The target was the putative IS4/5 family transposase DUF4096 from Collimonas, possibly just one domain of it.

Target: MLIYGEKLADDHWKKIDFILSRPKSAHHFRKDNRLFIEAVLWIVLNHESWRNLPPRFGKWPAHYLRLLDWHQRKIWHALAHSQIEDRELQFLLDKIVLFCERFDQNRQ

Starting binder: MSREEIIDILLDLAELIIDIYENYNFFNFDDEDFRRASSGRRGGRPFGRVLRRLLRIILRIMNRLWQ

Co-folded model of the target and the binder:
Amino acid sequence: MLIYGEKLADDHWKKIDFILSRPKSAHHFRKDNRLFIEAVLWIVLNHESWRNLPPRFGKWPAHYLRLLDWHQRKIWHALAHSQIEDRELQFLLDKIVLFCERFDQNRQ
Amino acid sequence: MSREEIIDILLDLAELIIDIYENYNFFNFDDEDFRRASSGRRGGRPFGRVLRRLLRIILRIMNRLWQ
């Protein structure tokens, strides 16, 4: 059963996009950041295995690797601490931040 | 070989590594003997670290190819 839908709300995306586009936005940004964030939310909020990611998101290992990259660059942390005045969006970002702590845990 | 073909091969490799990494706890893999022999400071959890490092290497290669 799906806990979260397959699409990020337009106003939530616009807020994320605004933060990502600040003067420190890197050159060579990959396109489709919206699709990527939607894929991450699908996995995180529905507690799904990456193998079950719907095919329209493309190859799931690409999203997994970008999730890892954004975690290492602290992008999720920056988004979650950017004074978003939208409680639902804040909740979504906090969930991603919490999920990514698995990359830092020293466990087998 | 085209850039896209190389990226596809790297993604196939990443898929294998991620599958192993994410299922690490299902295998009764115990590297306690390796940890003791290596005198690891954290009790020697090198298998997961190796897999994460491999994923980071793949990511660096792909980021250069996506330029």

Every structure and outcome here was computed, and none was measured.

Swapping in R35G gave a weaker predicted binder. Neither side chain at this helix 2 position kept a target contact, yet the binder docked differently. Glycine may have loosened the helix, since it favors flexibility.

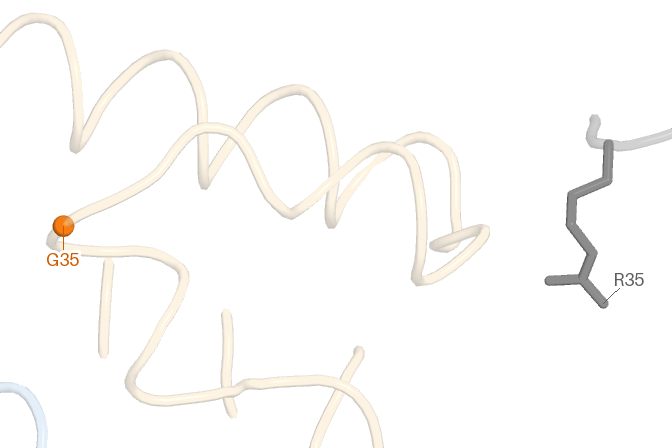
R35G, with the old binder laid onto the new pose and no target residue within range; close-ups show old side chains in gray, new ones in orange and target residues in blue. These views use one predicted model apiece and draw its polar contacts as dashes; the text counts only contacts that most of the models share.

D8E/L59Q left predicted binding about unchanged. In helix 1, Asp8 had formed a salt bridge with target Lys59, which Glu8 only grazed. In helix 3, Leu59 had packed against target Leu65 and Asp69; Gln59 stayed against Asp69 and hydrogen-bonded to the Leu65 backbone. Binder Arg52 also bonded to the backbone of target Phe103, so gains may have offset losses. The starting design remained the incumbent.

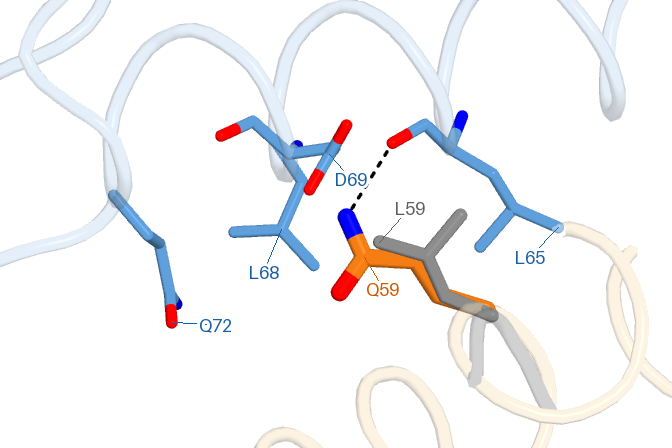
L59Q beside target Leu65, Leu68, Asp69 and Gln72.

With E15A in place, predicted binding rose. Glu15, in helix 1, had paired with target Arg51 and rested on Trp60 and Pro61. Alanine gave up the salt bridge but kept the packing, and binder Tyr21 gained a hydrogen bond to the backbone of target Arg102. A small nonpolar group probably suited those rings better than a partly buried charge. This variant became the incumbent.

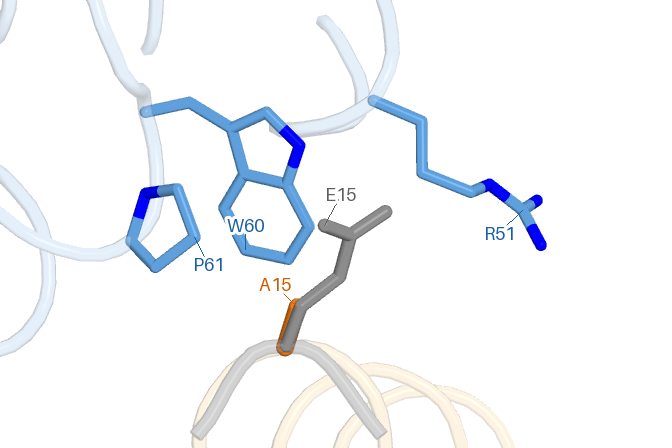
E15A beside target Arg51, Trp60 and Pro61.

With Y24F, the binder was expected to bind about the same. Neither ring at this helix 1 position held a target contact, so the hydroxyl seemed dispensable. The incumbent stayed.

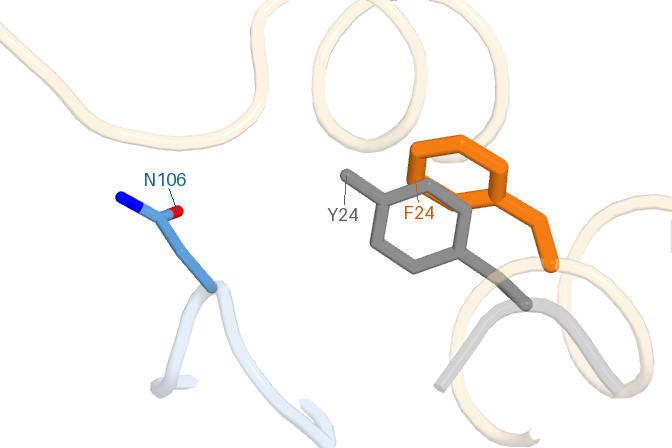
Y24F near target Asn106.

When L11F/E22D/L55P was made, the binder was predicted to bind far worse, and could not be placed reliably. In helix 1, Leu11 had packed on target Pro61 and Ala62, while Glu22 had lain against target Tyr64, hydrogen-bonded to it and formed a salt bridge with Arg102. Leu55 had brushed target Tyr64, Leu65 and Leu68. Phenylalanine's bulk, aspartate's shorter reach or a proline disrupting helix 3 could each have been responsible.

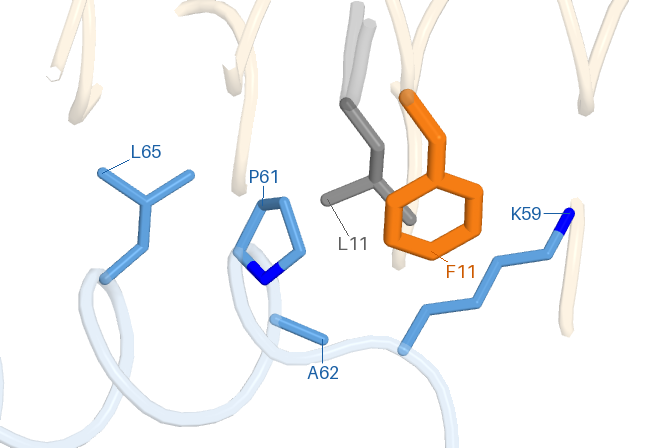
L11F beside target Lys59, Pro61, Ala62 and Leu65.

A15D/D19N/Y21I was a large predicted regression from the incumbent, with no trustworthy pose. All were helix 1 edits. Ala15 had sat on target Trp60 and Pro61, Asp19 against target Arg51 and Trp60, and Tyr21 had bonded to the target's Arg102 backbone. Restoring a charge at 15, neutralizing 19 and removing the tyrosine were all plausible costs, but could not be separated.

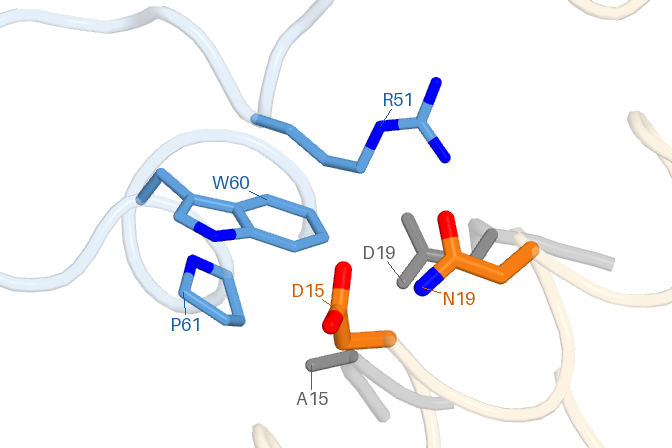
A15D and D19N beside target Arg51, Trp60 and Pro61, with the variant laid onto the earlier design's pose.

Swapping in D12N/L59K/N63S produced a weaker predicted binder. Leu59 had covered target Leu65, Leu68 and Asp69, whereas lysine kept only Asp69. Ser63 lost asparagine's light touch on Asp69, and position 12 made no lasting contact either way. The pose shifted, bringing binder Leu55 onto target Leu68. A charged side chain may have been a poor cover for the target's leucines, even with an acid nearby.

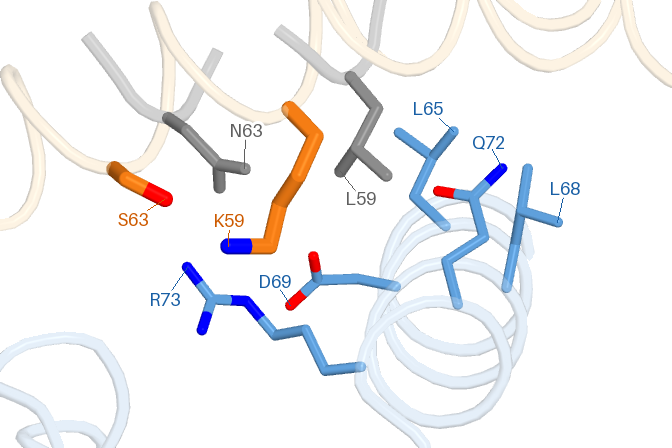
L59K and N63S beside target Leu65, Leu68, Asp69, Gln72 and Arg73.

I18V/S39R left modelled binding essentially unchanged, and the incumbent stood. Ile18, in helix 1, had packed on target Trp60, Pro61 and Tyr64. The shorter valine kept the aromatics but lost Pro61, and binder Glu22 stopped packing on Tyr64. Position 39, in helix 3, stayed clear of the target.

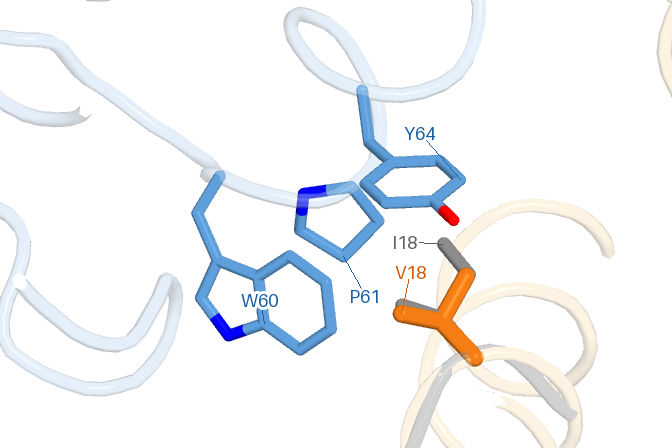
I18V beside target Trp60, Pro61 and Tyr64.

With Y24N/P46T in place, predicted binding stayed level. Position 24 again held no contact, and threonine lost only the glancing touch of Pro46, in helix 3, on target Asn106. Neither edit was kept.

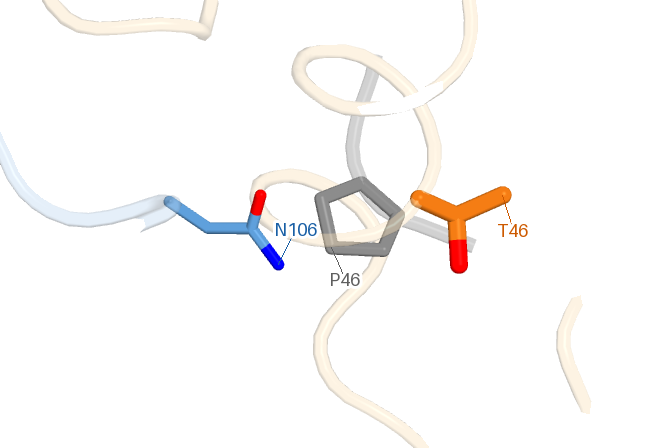
P46T near target Asn106.

With N25Q/D31E/P46R, the binder was expected to bind much as before. Faint contacts from Asn25 to target Gln108 and from Pro46 to target Asn106 disappeared, and loop position 31 stayed out of the interface. The pose shifted, setting binder Leu55 on target Leu68 and binder Trp66 on target Ala62, but the incumbent remained.

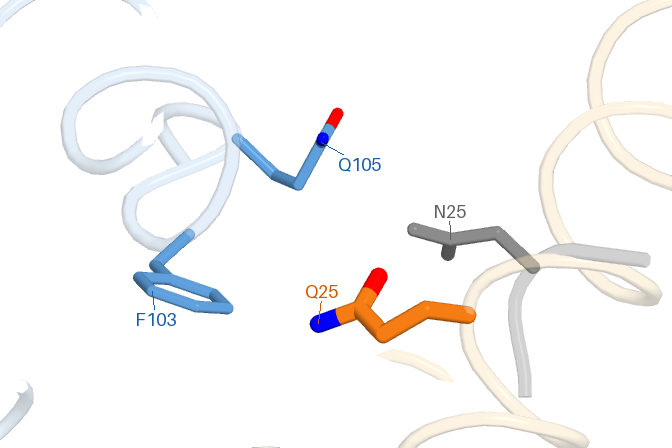
N25Q near target Phe103 and Gln105, with the old binder laid onto the new pose.

When I18V/R49A was made, the binder was predicted to bind about equally well. Valine again kept target Trp60 and Tyr64 while losing Pro61, and binder Glu22 again lost its packing on Tyr64. In helix 3, Arg49's hydrogen bond to target Asn106 dwindled to a light touch from alanine, suggesting that bond mattered little. The incumbent held.

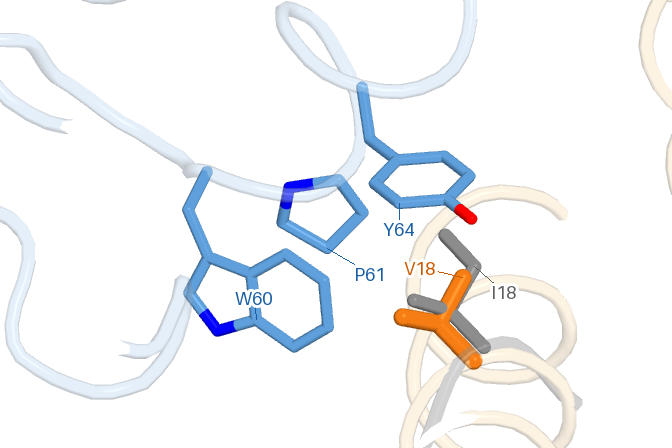
I18V against target Trp60, Pro61 and Tyr64.

D8Q/I18M was a large step down from the incumbent in the predictions, leaving no dependable pose. Glutamine removed the charge that had paired with target Lys59, and methionine replaced the branched side chain against target Trp60, Pro61 and Tyr64. Since that salt bridge had been lost harmlessly in D8E/L59Q, the longer, floppier methionine was the likelier problem, though it was never tried alone.

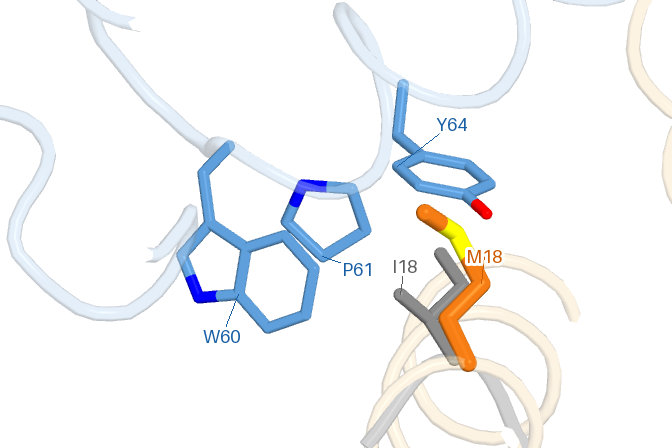
I18M beside target Trp60, Pro61 and Tyr64, with the variant laid onto the earlier design's pose.

Swapping in Y24W left the binder about level with the incumbent in predicted strength, and it was not kept. Tyrosine had made no lasting contact, and even the larger ring only skimmed target Asn106.

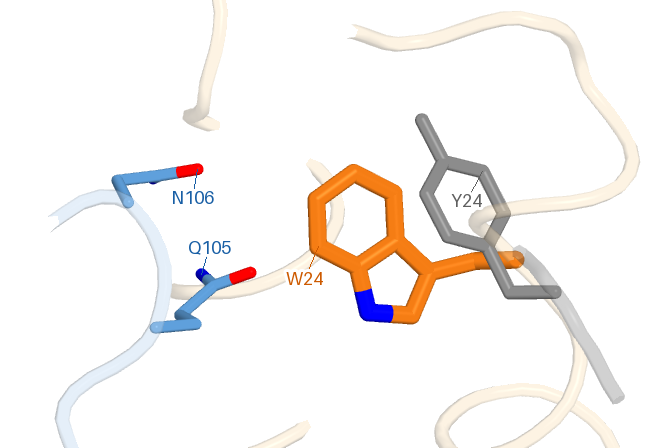
Y24W near target Gln105 and Asn106.

L11F/E22K greatly weakened predicted binding, and no convincing pose emerged. Phenylalanine may have crowded target Pro61 and Ala62, where leucine had fitted. Lysine put a positive charge where glutamate had engaged target Tyr64 and the positive Arg102. Either could have been enough.

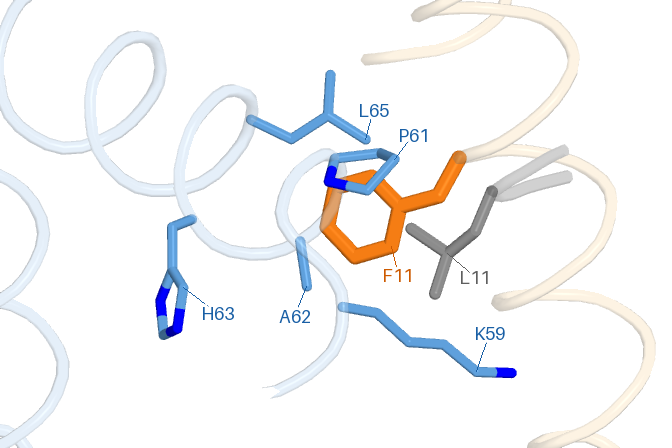
L11F beside target Lys59, Pro61, Ala62, His63 and Leu65, with the variant laid onto the earlier design's pose.

With E22V/L55Y in place, predicted binding fell sharply and the placement became unreliable. Valine could supply neither Glu22's hydrogen bond to target Tyr64 nor its salt bridge to Arg102. Tyrosine also added bulk where Leu55 had lightly met target Tyr64, Leu65 and Leu68, so the blame was again unclear.

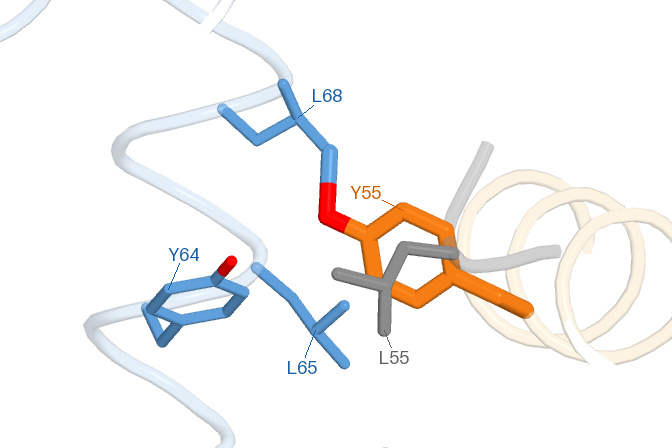
L55Y beside target Tyr64, Leu65 and Leu68.

With F29E/P46R/G48M, the binder was expected to bind better, and this variant became the incumbent. None of the new side chains held a target contact, and Pro46's touch on target Asn106 vanished, although binder Arg52 now packed on target Gln105. The contacts explained little. Replacing proline and glycine may have steadied helix 3, but P46R had brought no gain in an earlier combination, and Glu29 in helix 1 could also have contributed.

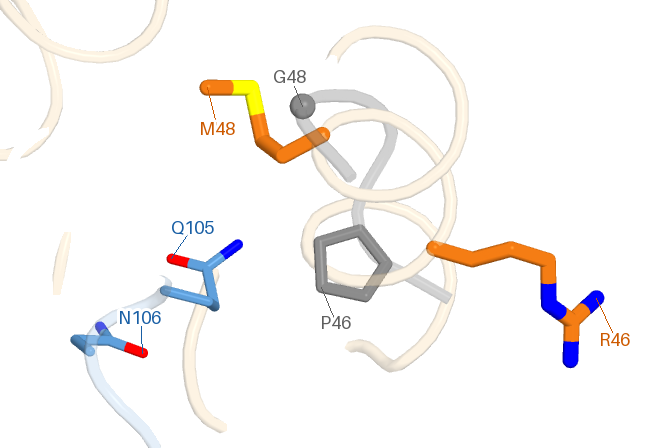
P46R and G48M near target Gln105 and Asn106.

When M62H was made, the binder was predicted to bind far worse. Met62, in helix 3, had only brushed target Leu65; histidine instead grazed target Lys59 in a different pose. So slight a contact hardly explained the drop, and the polar ring may have disturbed the binder's own packing.

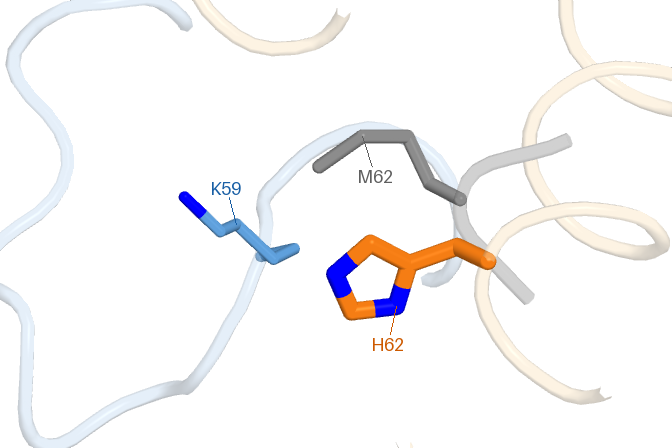
M62H near target Lys59, with the old binder laid onto the new pose.

A15S/E22D/R45N was a predicted regression from the incumbent. Serine kept alanine's packing on target Trp60 and Pro61, but Asp22 lost glutamate's whole hold on target Tyr64 and Arg102. In helix 3, Asn45 removed a positive charge near target Arg107, and Arg56 gained a hydrogen bond to target Gln72. Those changes looked helpful, which pointed to aspartate's short reach as the probable cost.

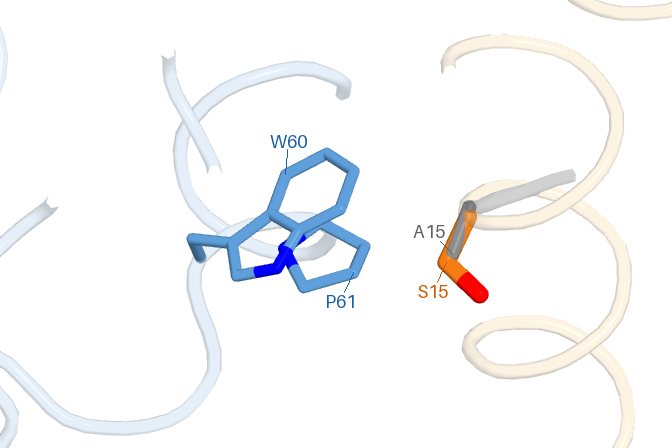
A15S beside target Trp60 and Pro61.

Swapping in L55I/W66L gave a stronger predicted binder and a new incumbent. In helix 3, Ile55 touched target Tyr64, Leu65 and Leu68 as lightly as leucine had. Trp66 had packed on target Phe29, while Leu66 just reached target Arg30. Binder Arg56 settled onto target Leu68, but binder Ala14, Asp19 and Tyr21 lost, respectively, packing on target Leu65, packing on Arg51 and the bond to Arg102's backbone. The contacts did not clearly explain the gain or assign it to either edit.

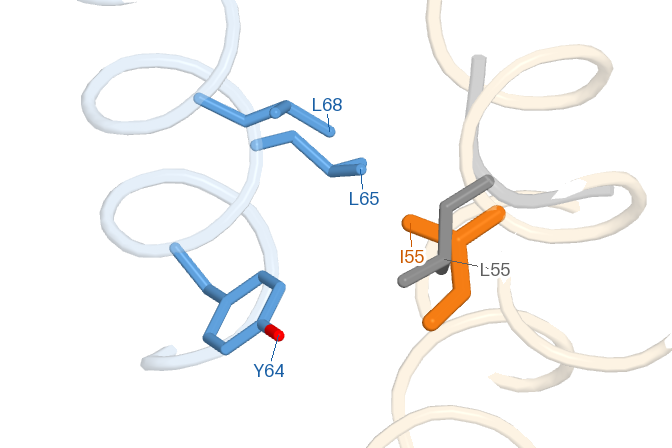
L55I beside target Tyr64, Leu65 and Leu68.

That variant was the overall best, carrying E15A/F29E/P46R/G48M/L55I/W66L. It was predicted to bind far better than the starting design, with a confidently modelled interface.

Final binder: MSREEIIDILLDLAALIIDIYENYNFFNEDDEDFRRASSGRRGGRRFMRVLRRLIRIILRIMNRLLQ

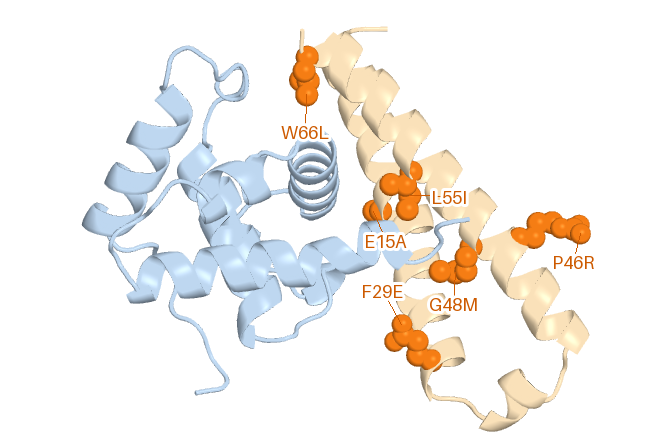
The final complex, with the target pale blue, the binder pale orange and side chains differing from the start as orange spheres.

The predictions favored compact nonpolar side chains on helix 1 against the target's Trp60, Pro61, Ala62 and Tyr64: leucine at binder position 11, alanine at 15, and isoleucine or valine at 18. Acids flanked them. Glu22 appeared to matter most, reaching target Tyr64 and Arg102, and every variant replacing it fared worse, though always alongside other edits. Asp19 paired with target Arg51, and Asp8, less critically, with target Lys59.

On helix 3, the favored design set Leu59 over target Leu65, Leu68 and Asp69, with Asn63 hydrogen-bonding to Asp69. Arg56 packed on target Leu68 and bonded to the Phe103 backbone, while Arg52 lay against target Asn106. Positions 55 and 62 suited aliphatic side chains, whereas 24 and 46 tolerated variety.

The clearest things to avoid were glycine at 35 and histidine at 62, with alanine also preferred over glutamate at 15. Evidence from combined edits further argued against phenylalanine at 11, aspartate at 15, methionine at 18, proline or tyrosine at 55, and lysine at 59.